Client: The target is a secreted Streptomyces protein: MHARTTICAVVLLLAATACAGPGHTDEPDARPKQATAKPVPAAGALKIGVGHHWSDTDTDGSHISGTTTVMGYTQPAKGATLSDDVTDVPHPVWATLDVRLCADATSTTVMASQTPWSLGFPDGTRGRAPLFSGSGVPKPEYPTGSAAVRPGSCLRGKITFAVERGTRPDQVIYDVESRDPVGWAVPAA
The starting design is a 65-residue minibinder: RKKTFSELYDELEEIFRESENPEEAEEEAEEEVEEFLREKGIELTKEYYRKFINRLRYKFKRRLF

Structure prediction before any mutation:
């Protein structure tokens, strides 16, 4: 007489839970809001608007740290009047990347620049910002050279890119020298 | 064959990377940009490319974020 343990419990569990109704859908607090708790993947693309916190050492050994965020991507760019002559990109459409860097209050001065920024395309290629900028770029312009961001302060601005007509990047790449690249996903058009 | 913007960019980075004197590197970089613009038939003032040259100078002095 050893048949009591094995069989009926499994079948009843499936049927009962399906019919029990919404009492089991208490949003268990055991269902924390996933959007608030997820770590930013090291290799995966971030959602636009999600900050990437970083910490490092400058060339003089001083501590630097901050949060870098892609605030938006616009293609075609609004108000861009650049000539096609300033890029190798054939039949260019201008696009703008809106970025913000905030230096931590505990950081020393951070130097912000367009240098680490590029667009990543589905074929694995990358596009840099044009070598030259001018009065034809949307404002405010993120530093083409460099600008100091003081501890506890932020800097926000636009970076203008040439994109071949009929193409669209799938991510924005933040590739600071001697660090792993970080990407933000560009939404489909 | 004409130099591309990407080839110019890489050449300018190398000028700064290999130089021991930033002022001499800056002068050499400005000459290369002016020759490139002339070859392309592009009329830009020094103001347009000086910001880029200054970026290259600082890239090799400070970490850029």
């Amino acid at each position: 007489m050893h048949a009591r343990t094995t069989i009926c419990a499994v079948v009843l569990l499936l049927a009962a839970t399906a019919c029990a109704g919404p009492g089991h859908t208490d949003e268990p607090d055991a269902r924390p809001k996933q959007a608030t708790a997820k770590p930013v993947p090291a290799a995966g693309a971030l959602k636009i608007g999600v900050g990437h916190h970083w910490s490092d050492t400058d060339t003089d050994g001083s501590h630097i740290s901050g949060t870098t965020t892609v605030m938006g991507y616009t293609q075609p760019a609004k108000g861009a009047t650049l000539s096609d002559d300033v890029t190798d990109v054939p039949h260019p459409v201008w696009a703008t990347l809106d970025v913000r860097l905030c230096a931590d209050a505990t950081s020393t001065t951070v130097m912000a620049s367009q240098t680490p920024w590029s667009l990543g395309f589905p074929d694995g290629t990358r596009g840099r910002a044009p070598l030259f900028s001018g009065s034809g770029v949307p404002k405010p312009e993120y530093p083409t050279g460099s600008a100091a961001v003081r501890p506890g302060s932020c800097l926000r601005g636009k970076i203008t890119f040439a994109v071949e007509r009929g193409t669209r990047p799938d991510q924005v790449i933040y590739d600071v020298e001697s660090r792993d690249p970080v990407g933000w996903a560009v939404p489909a058009a | 064959r004409k130099k591309t913007f990407s080839e110019l960019y890489d050449e300018l980075e190398e000028i700064f990377r290999e130089s021991e004197n930033p002022e001499e590197a800056e002068e050499e970089a400005e000459e290369e940009v002016e020759e490139f613009l002339r070859e392309k038939g592009i009329e830009l003032t020094k103001e347009y490319y000086r910001k880029f040259i200054n970026r290259l100078r600082y890239k090799f002095k400070r970490r850029l974020f």
How does it sit?

Consultant: Every structure and outcome here is a computed prediction, with no assay behind it. The binder's three helices surround target L131 and F132, while its D10 pairs with target R128. Its tail reaches the target's strands, where binder R63 meets D56 and binder F65 nestles against W54 and V110.

Client: What does the binder substitution I42V do in round one?

Consultant: Predicted binding is essentially unchanged, so the baseline stays. The shorter loop residue only grazes target D85, suggesting that isoleucine's contact there contributes little.

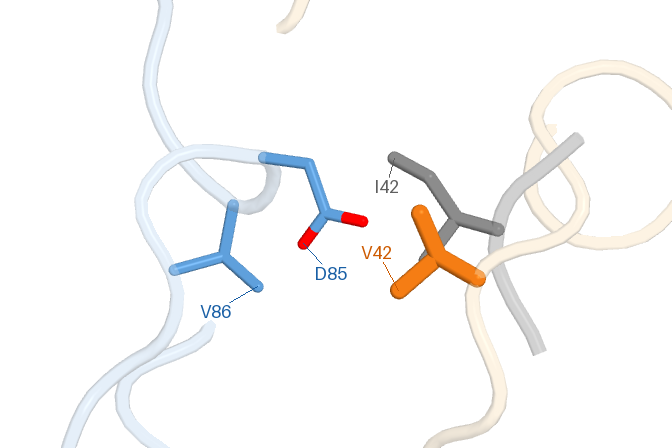
I42V near target D85 and V86, with the old side chain gray, the new one orange and target residues blue. Each close-up shows one of several predicted models, with close polar atoms joined by dashes; a bond that most other predictions lack is treated as absent in the text.

Client: And Y9F+E13D+L44F?

Consultant: It underperforms in silico and is dropped. On helix 1, F9 keeps target L131 but loses R128, which the shorter D13 also misses. Loop residue 44 leaves target F132. Any of these losses could be responsible.

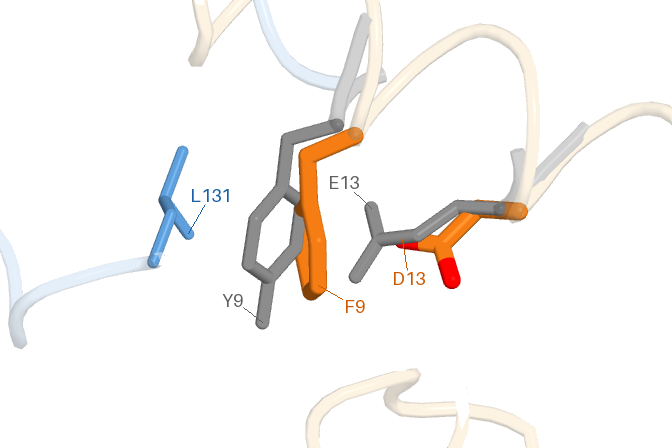
Y9F and E13D near target L131, with the old binder superposed on the new pose.

Client: What about Y9K+K59I+F65Y?

Consultant: This version is less likely to bind, by the model, and is set aside. Binder Y65 adds a hydrogen bond to target D56, but binder R63 loses its salt bridge there, and I59 makes no lasting contact. K9 puts positive charge beside target R128, a plausible source of repulsion.

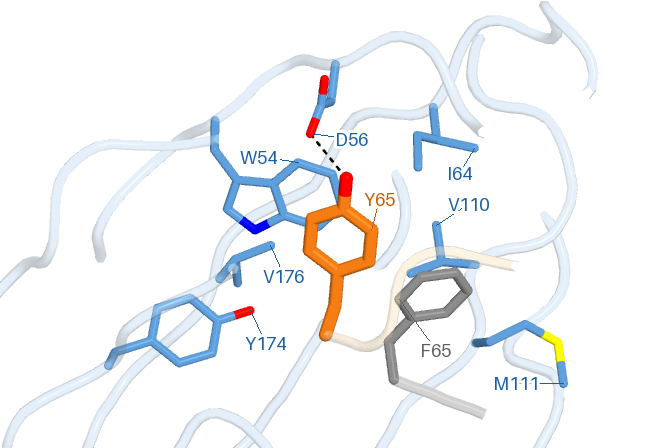
F65Y among target W54, D56, I64, V110 and Y174.

Client: How does Y49F+K51V+R62Y fare?

Consultant: It ties in silico, leaving the baseline in place. On helix 3, F49 loses target F132 while V51 settles against S133 and T144. Tail residue 62 keeps target M111 but surrenders its salt bridge with D58, so that pairing may be dispensable.

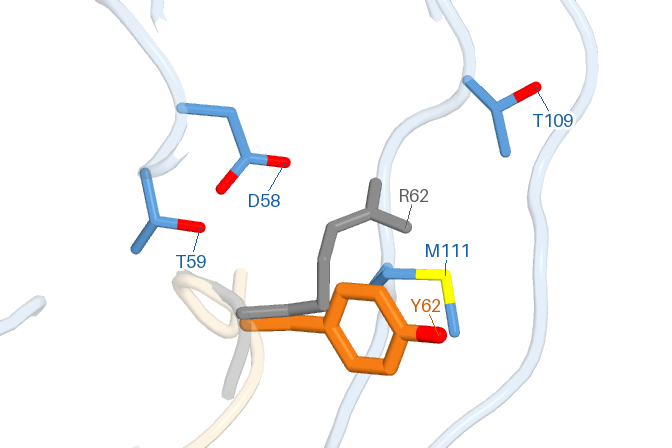
R62Y near target D58, T109 and M111.

Client: And L37H?

Consultant: It is predicted to destabilize the complex and is discarded. This helix 2 leucine rests against target F132, whereas histidine loses touch. A polar ring probably suits that hydrophobic setting poorly.

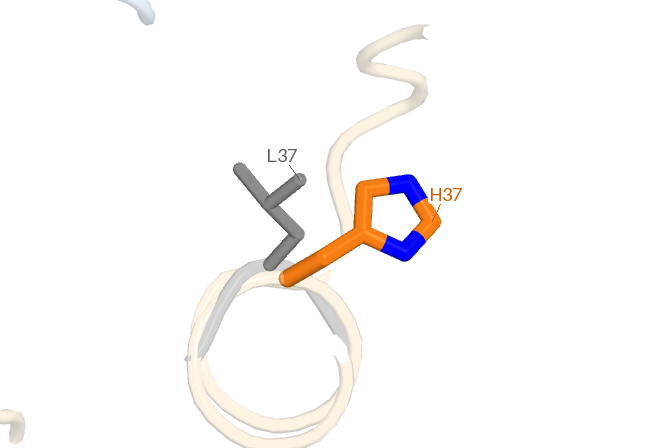
L37H, with the old binder superposed on the new pose and no target residue close enough to show.

Client: What happens with R55D?

Consultant: Binding looks equally likely, by the model, and the baseline stands. The helix 3 arginine hydrogen-bonds to target T144's backbone; aspartate bonds instead to S113, T115 and the S146 backbone. This uncharged polar patch apparently accommodates either charge.

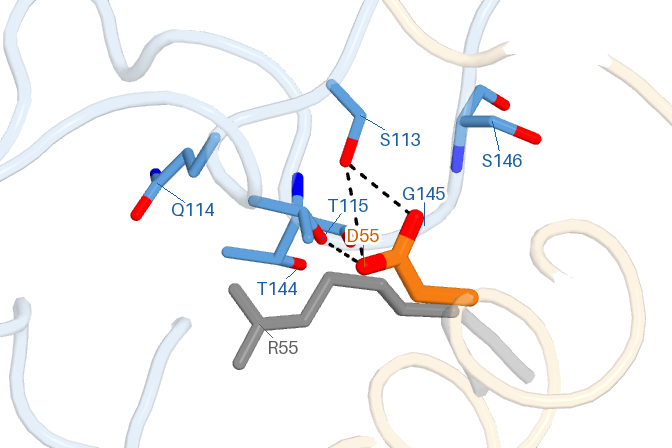
R55D near target S113, T115, T144 and S146.

Client: And L8Y+Y48L+L64Y?

Consultant: It underperforms in silico and is rejected. The original residues touch target L131, S133 and G134, and S113, respectively. The variant has no reliable placement, so contacts cannot tell us why.

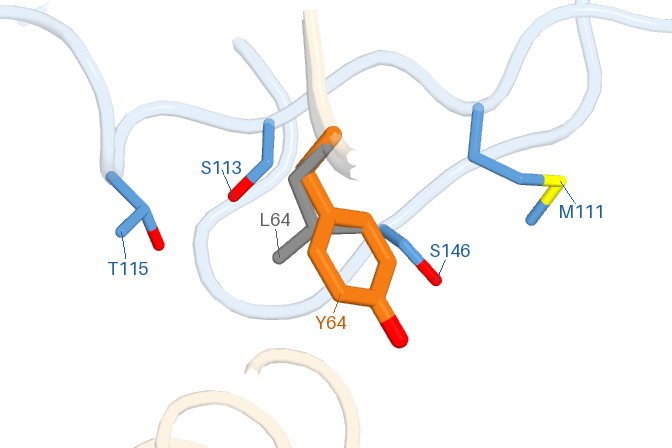
L64Y near target M111, S113, T115 and S146.

Client: What of L8V+D10N+R63H?

Consultant: Predicted stability hardly moves, and the baseline is retained. Binder V8 only brushes target L131, N10 loses the salt bridge to R128, and H63 loses the one to D56. H63 keeps its backbone bond to target D58 and touches T59 and S178, which may compensate.

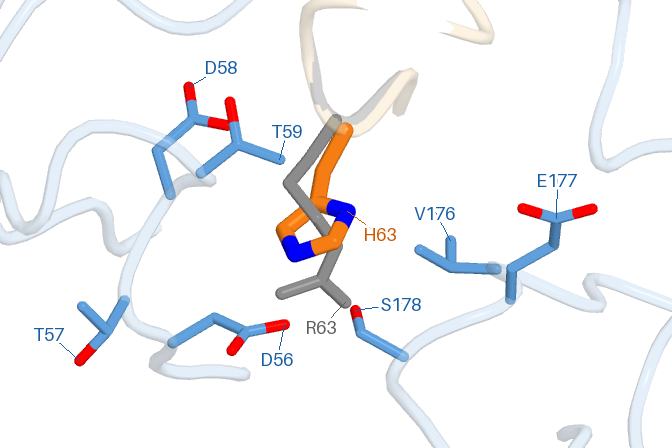
R63H near target D56, D58, T59 and S178.

Client: How about N21D+R62Y+F65Q?

Consultant: This is predicted to stabilize the complex and becomes the baseline. Binder D21 sits in a loop outside the interface, and Y62 again rests on target M111. Q65 gives up some hydrophobic contact but keeps the backbone pairing with M111, and its amide hydrogen-bonds to target Y174 and R179. Satisfying those polar groups could explain the gain, though the substitution is not isolated.

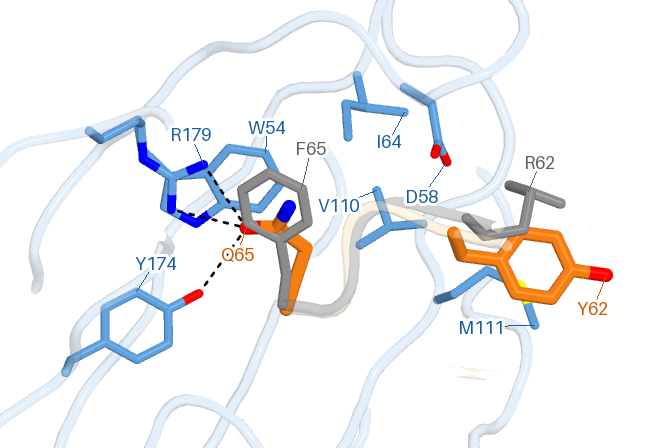
F65Q and R62Y near target W54, M111, Y174 and R179.

Client: And F5L+K61E+R63K?

Consultant: By the model, it is less likely to bind than the new baseline and is dropped. Binder L5 keeps most of phenylalanine's helix 1 contacts but loses target D85. E61 retains its backbone bond to target T59. K63 preserves the salt bridge to target D56 but loses V176 and the hydrogen bond to S178. Blame cannot be assigned individually.

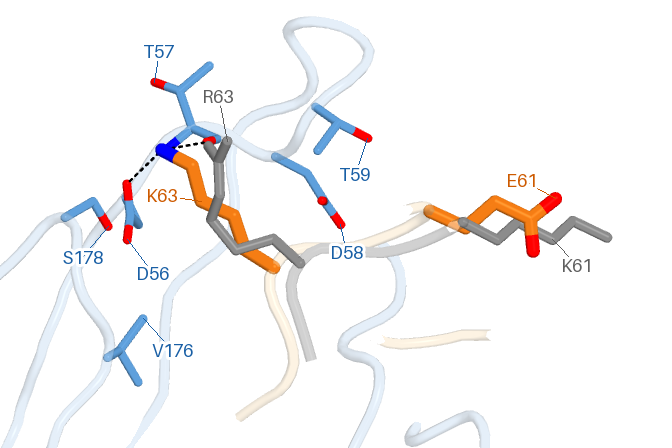
R63K and K61E near target D56, T59, V176 and S178.

Client: What does R17Q+Y48Q+L64E do?

Consultant: It outperforms in silico and takes over as the baseline. Binder Q17 stays clear of the target, while Q48 moves from target S133–S135 to bond with F132's backbone. Where leucine merely touches target S113, E64 hydrogen-bonds to S113, T115 and S146, hydroxyl-bearing residues that suit a carboxylate. Binder E13 also gains a salt bridge with target R128. The credit may be shared.

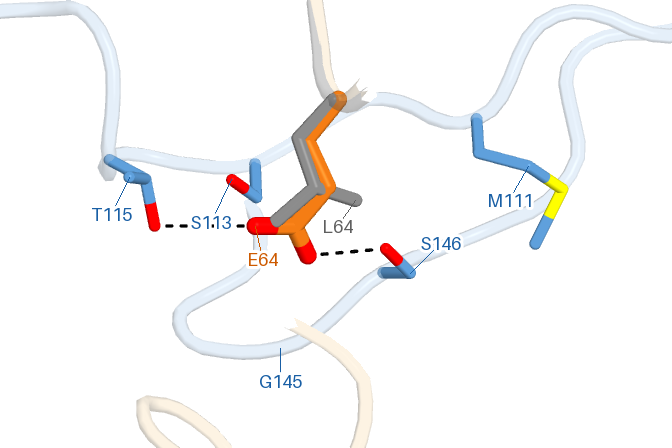
L64E near target S113, T115 and S146.

Client: And F52L+R55K+Y58L, all on helix 3?

Consultant: The combination is predicted to destabilize the complex and is not kept. Binder L52 touches target L131 and F132, and L58 retains S146. In this baseline, R55 hydrogen-bonds to target Q114, S133 and the P130 and L131 backbone. Lysine, lacking arginine's branched head, loses all those bonds, making it a suspect, although aspartate is tolerated in the starting design.

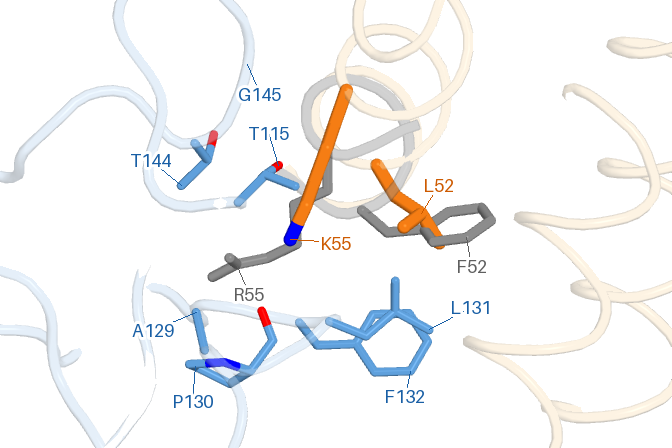
R55K and F52L near target P130, L131, F132 and T144.

Client: What about F52A?

Consultant: With alanine the design is more likely to bind, by the model, and becomes the baseline. A52 touches target L131 as well as F132, so less bulk may let the helix settle closer. Leucine makes those contacts too, but its companion substitutions obscure its effect.

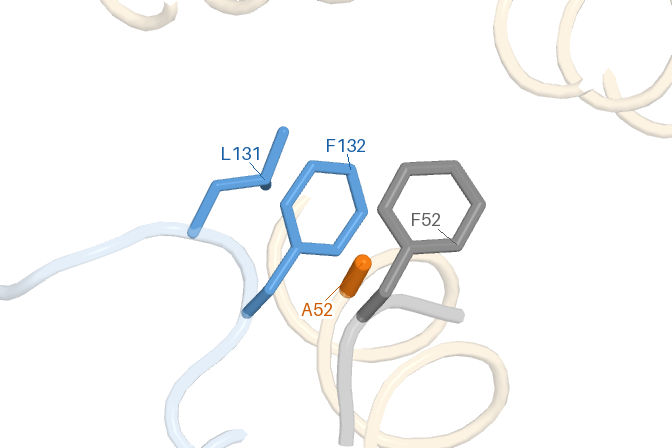
F52A beside target L131 and F132.

Client: And K59E?

Consultant: It underperforms in silico by a wide margin, so lysine stays. Both helix 3 residues touch target T115, but binder R55 loses its bonds to target Q114 and L131. The new negative charge may repel binder E64, which also meets T115, or target E177, which lysine grazes in the starting design.

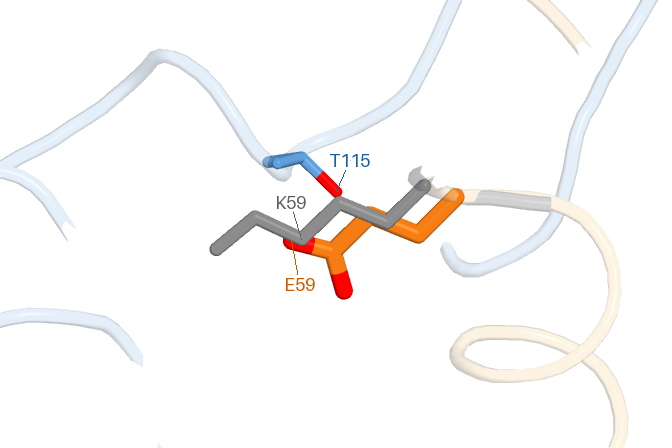
K59E beside target T115.

Client: How does F36A do?

Consultant: Binding becomes less likely, by the model, and the baseline holds. Neither residue at this helix 2 position engages the target, yet binder E47, R55 and Y58 lose contacts with target G134, S133 and G145. Phenylalanine may brace the bundle.

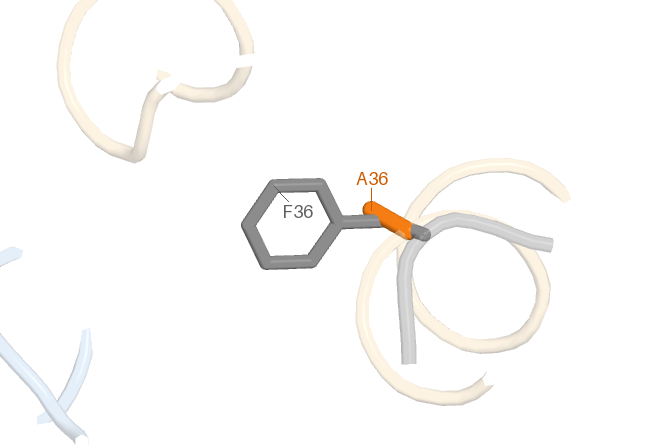
F36A, with the old binder superposed on the new pose and no target residue close enough to show.

Client: And Y9I?

Consultant: It is predicted to destabilize the complex severely and is rejected. Isoleucine still touches target R128 and L131, so its own contacts do not explain the drop, though binder R55 loses bonds to target L131 and S133. Tyrosine's shape and hydroxyl may both matter, since the phenylalanine and lysine variants also fall behind, albeit with other substitutions.

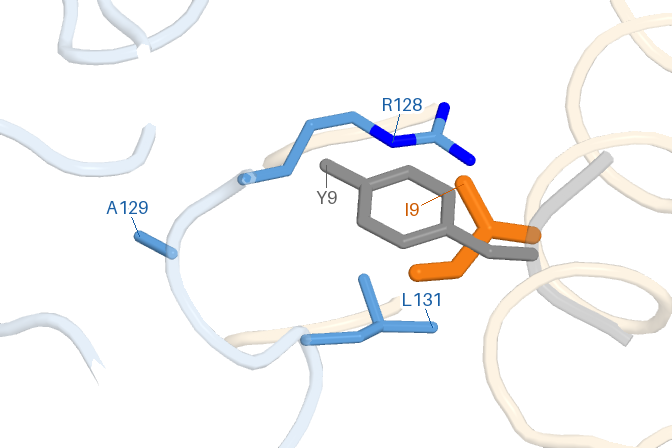
Y9I near target R128, A129 and L131.

Client: Which design comes out best?

Consultant: The one carrying R17Q+N21D+Y48Q+F52A+R62Y+L64E+F65Q. It far outperforms the start in silico, with a confidently predicted interface. Its sequence is: RKKTFSELYDELEEIFQESEDPEEAEEEAEEEVEEFLREKGIELTKEQYRKAINRLRYKFKYREQ

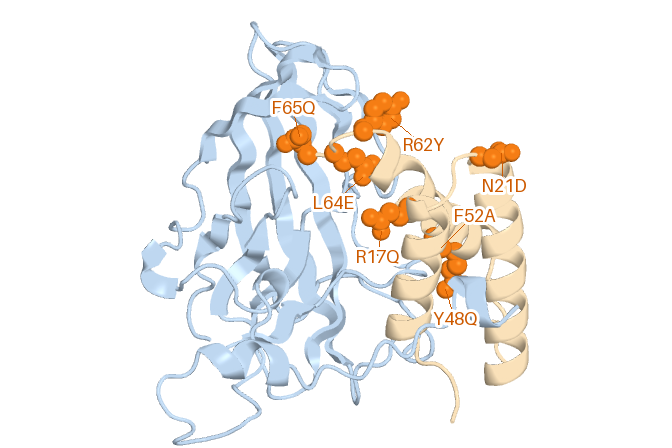
The final complex, with the target pale blue, the binder pale orange and substituted side chains as orange spheres.

Client: So what does this target want?

Consultant: The predictions favor hydrophobic cover for target L131 and F132, supplied by binder F5, L8, Y9, V33 and L44, with a small residue at 52. Binder D10 and E13 complement target R128, while Q48 and R55 hydrogen-bond along the neighboring loop. In the tail they favor R63 against target D56, an acid at 64 for the target's hydroxyls, and glutamine at 65 for Y174 and R179, though that evidence comes from combined substitutions.

On the binder, they argue against replacing Y9, putting an acid at 59, placing histidine at 37, or trimming F36 to alanine, even though it lies outside the interface.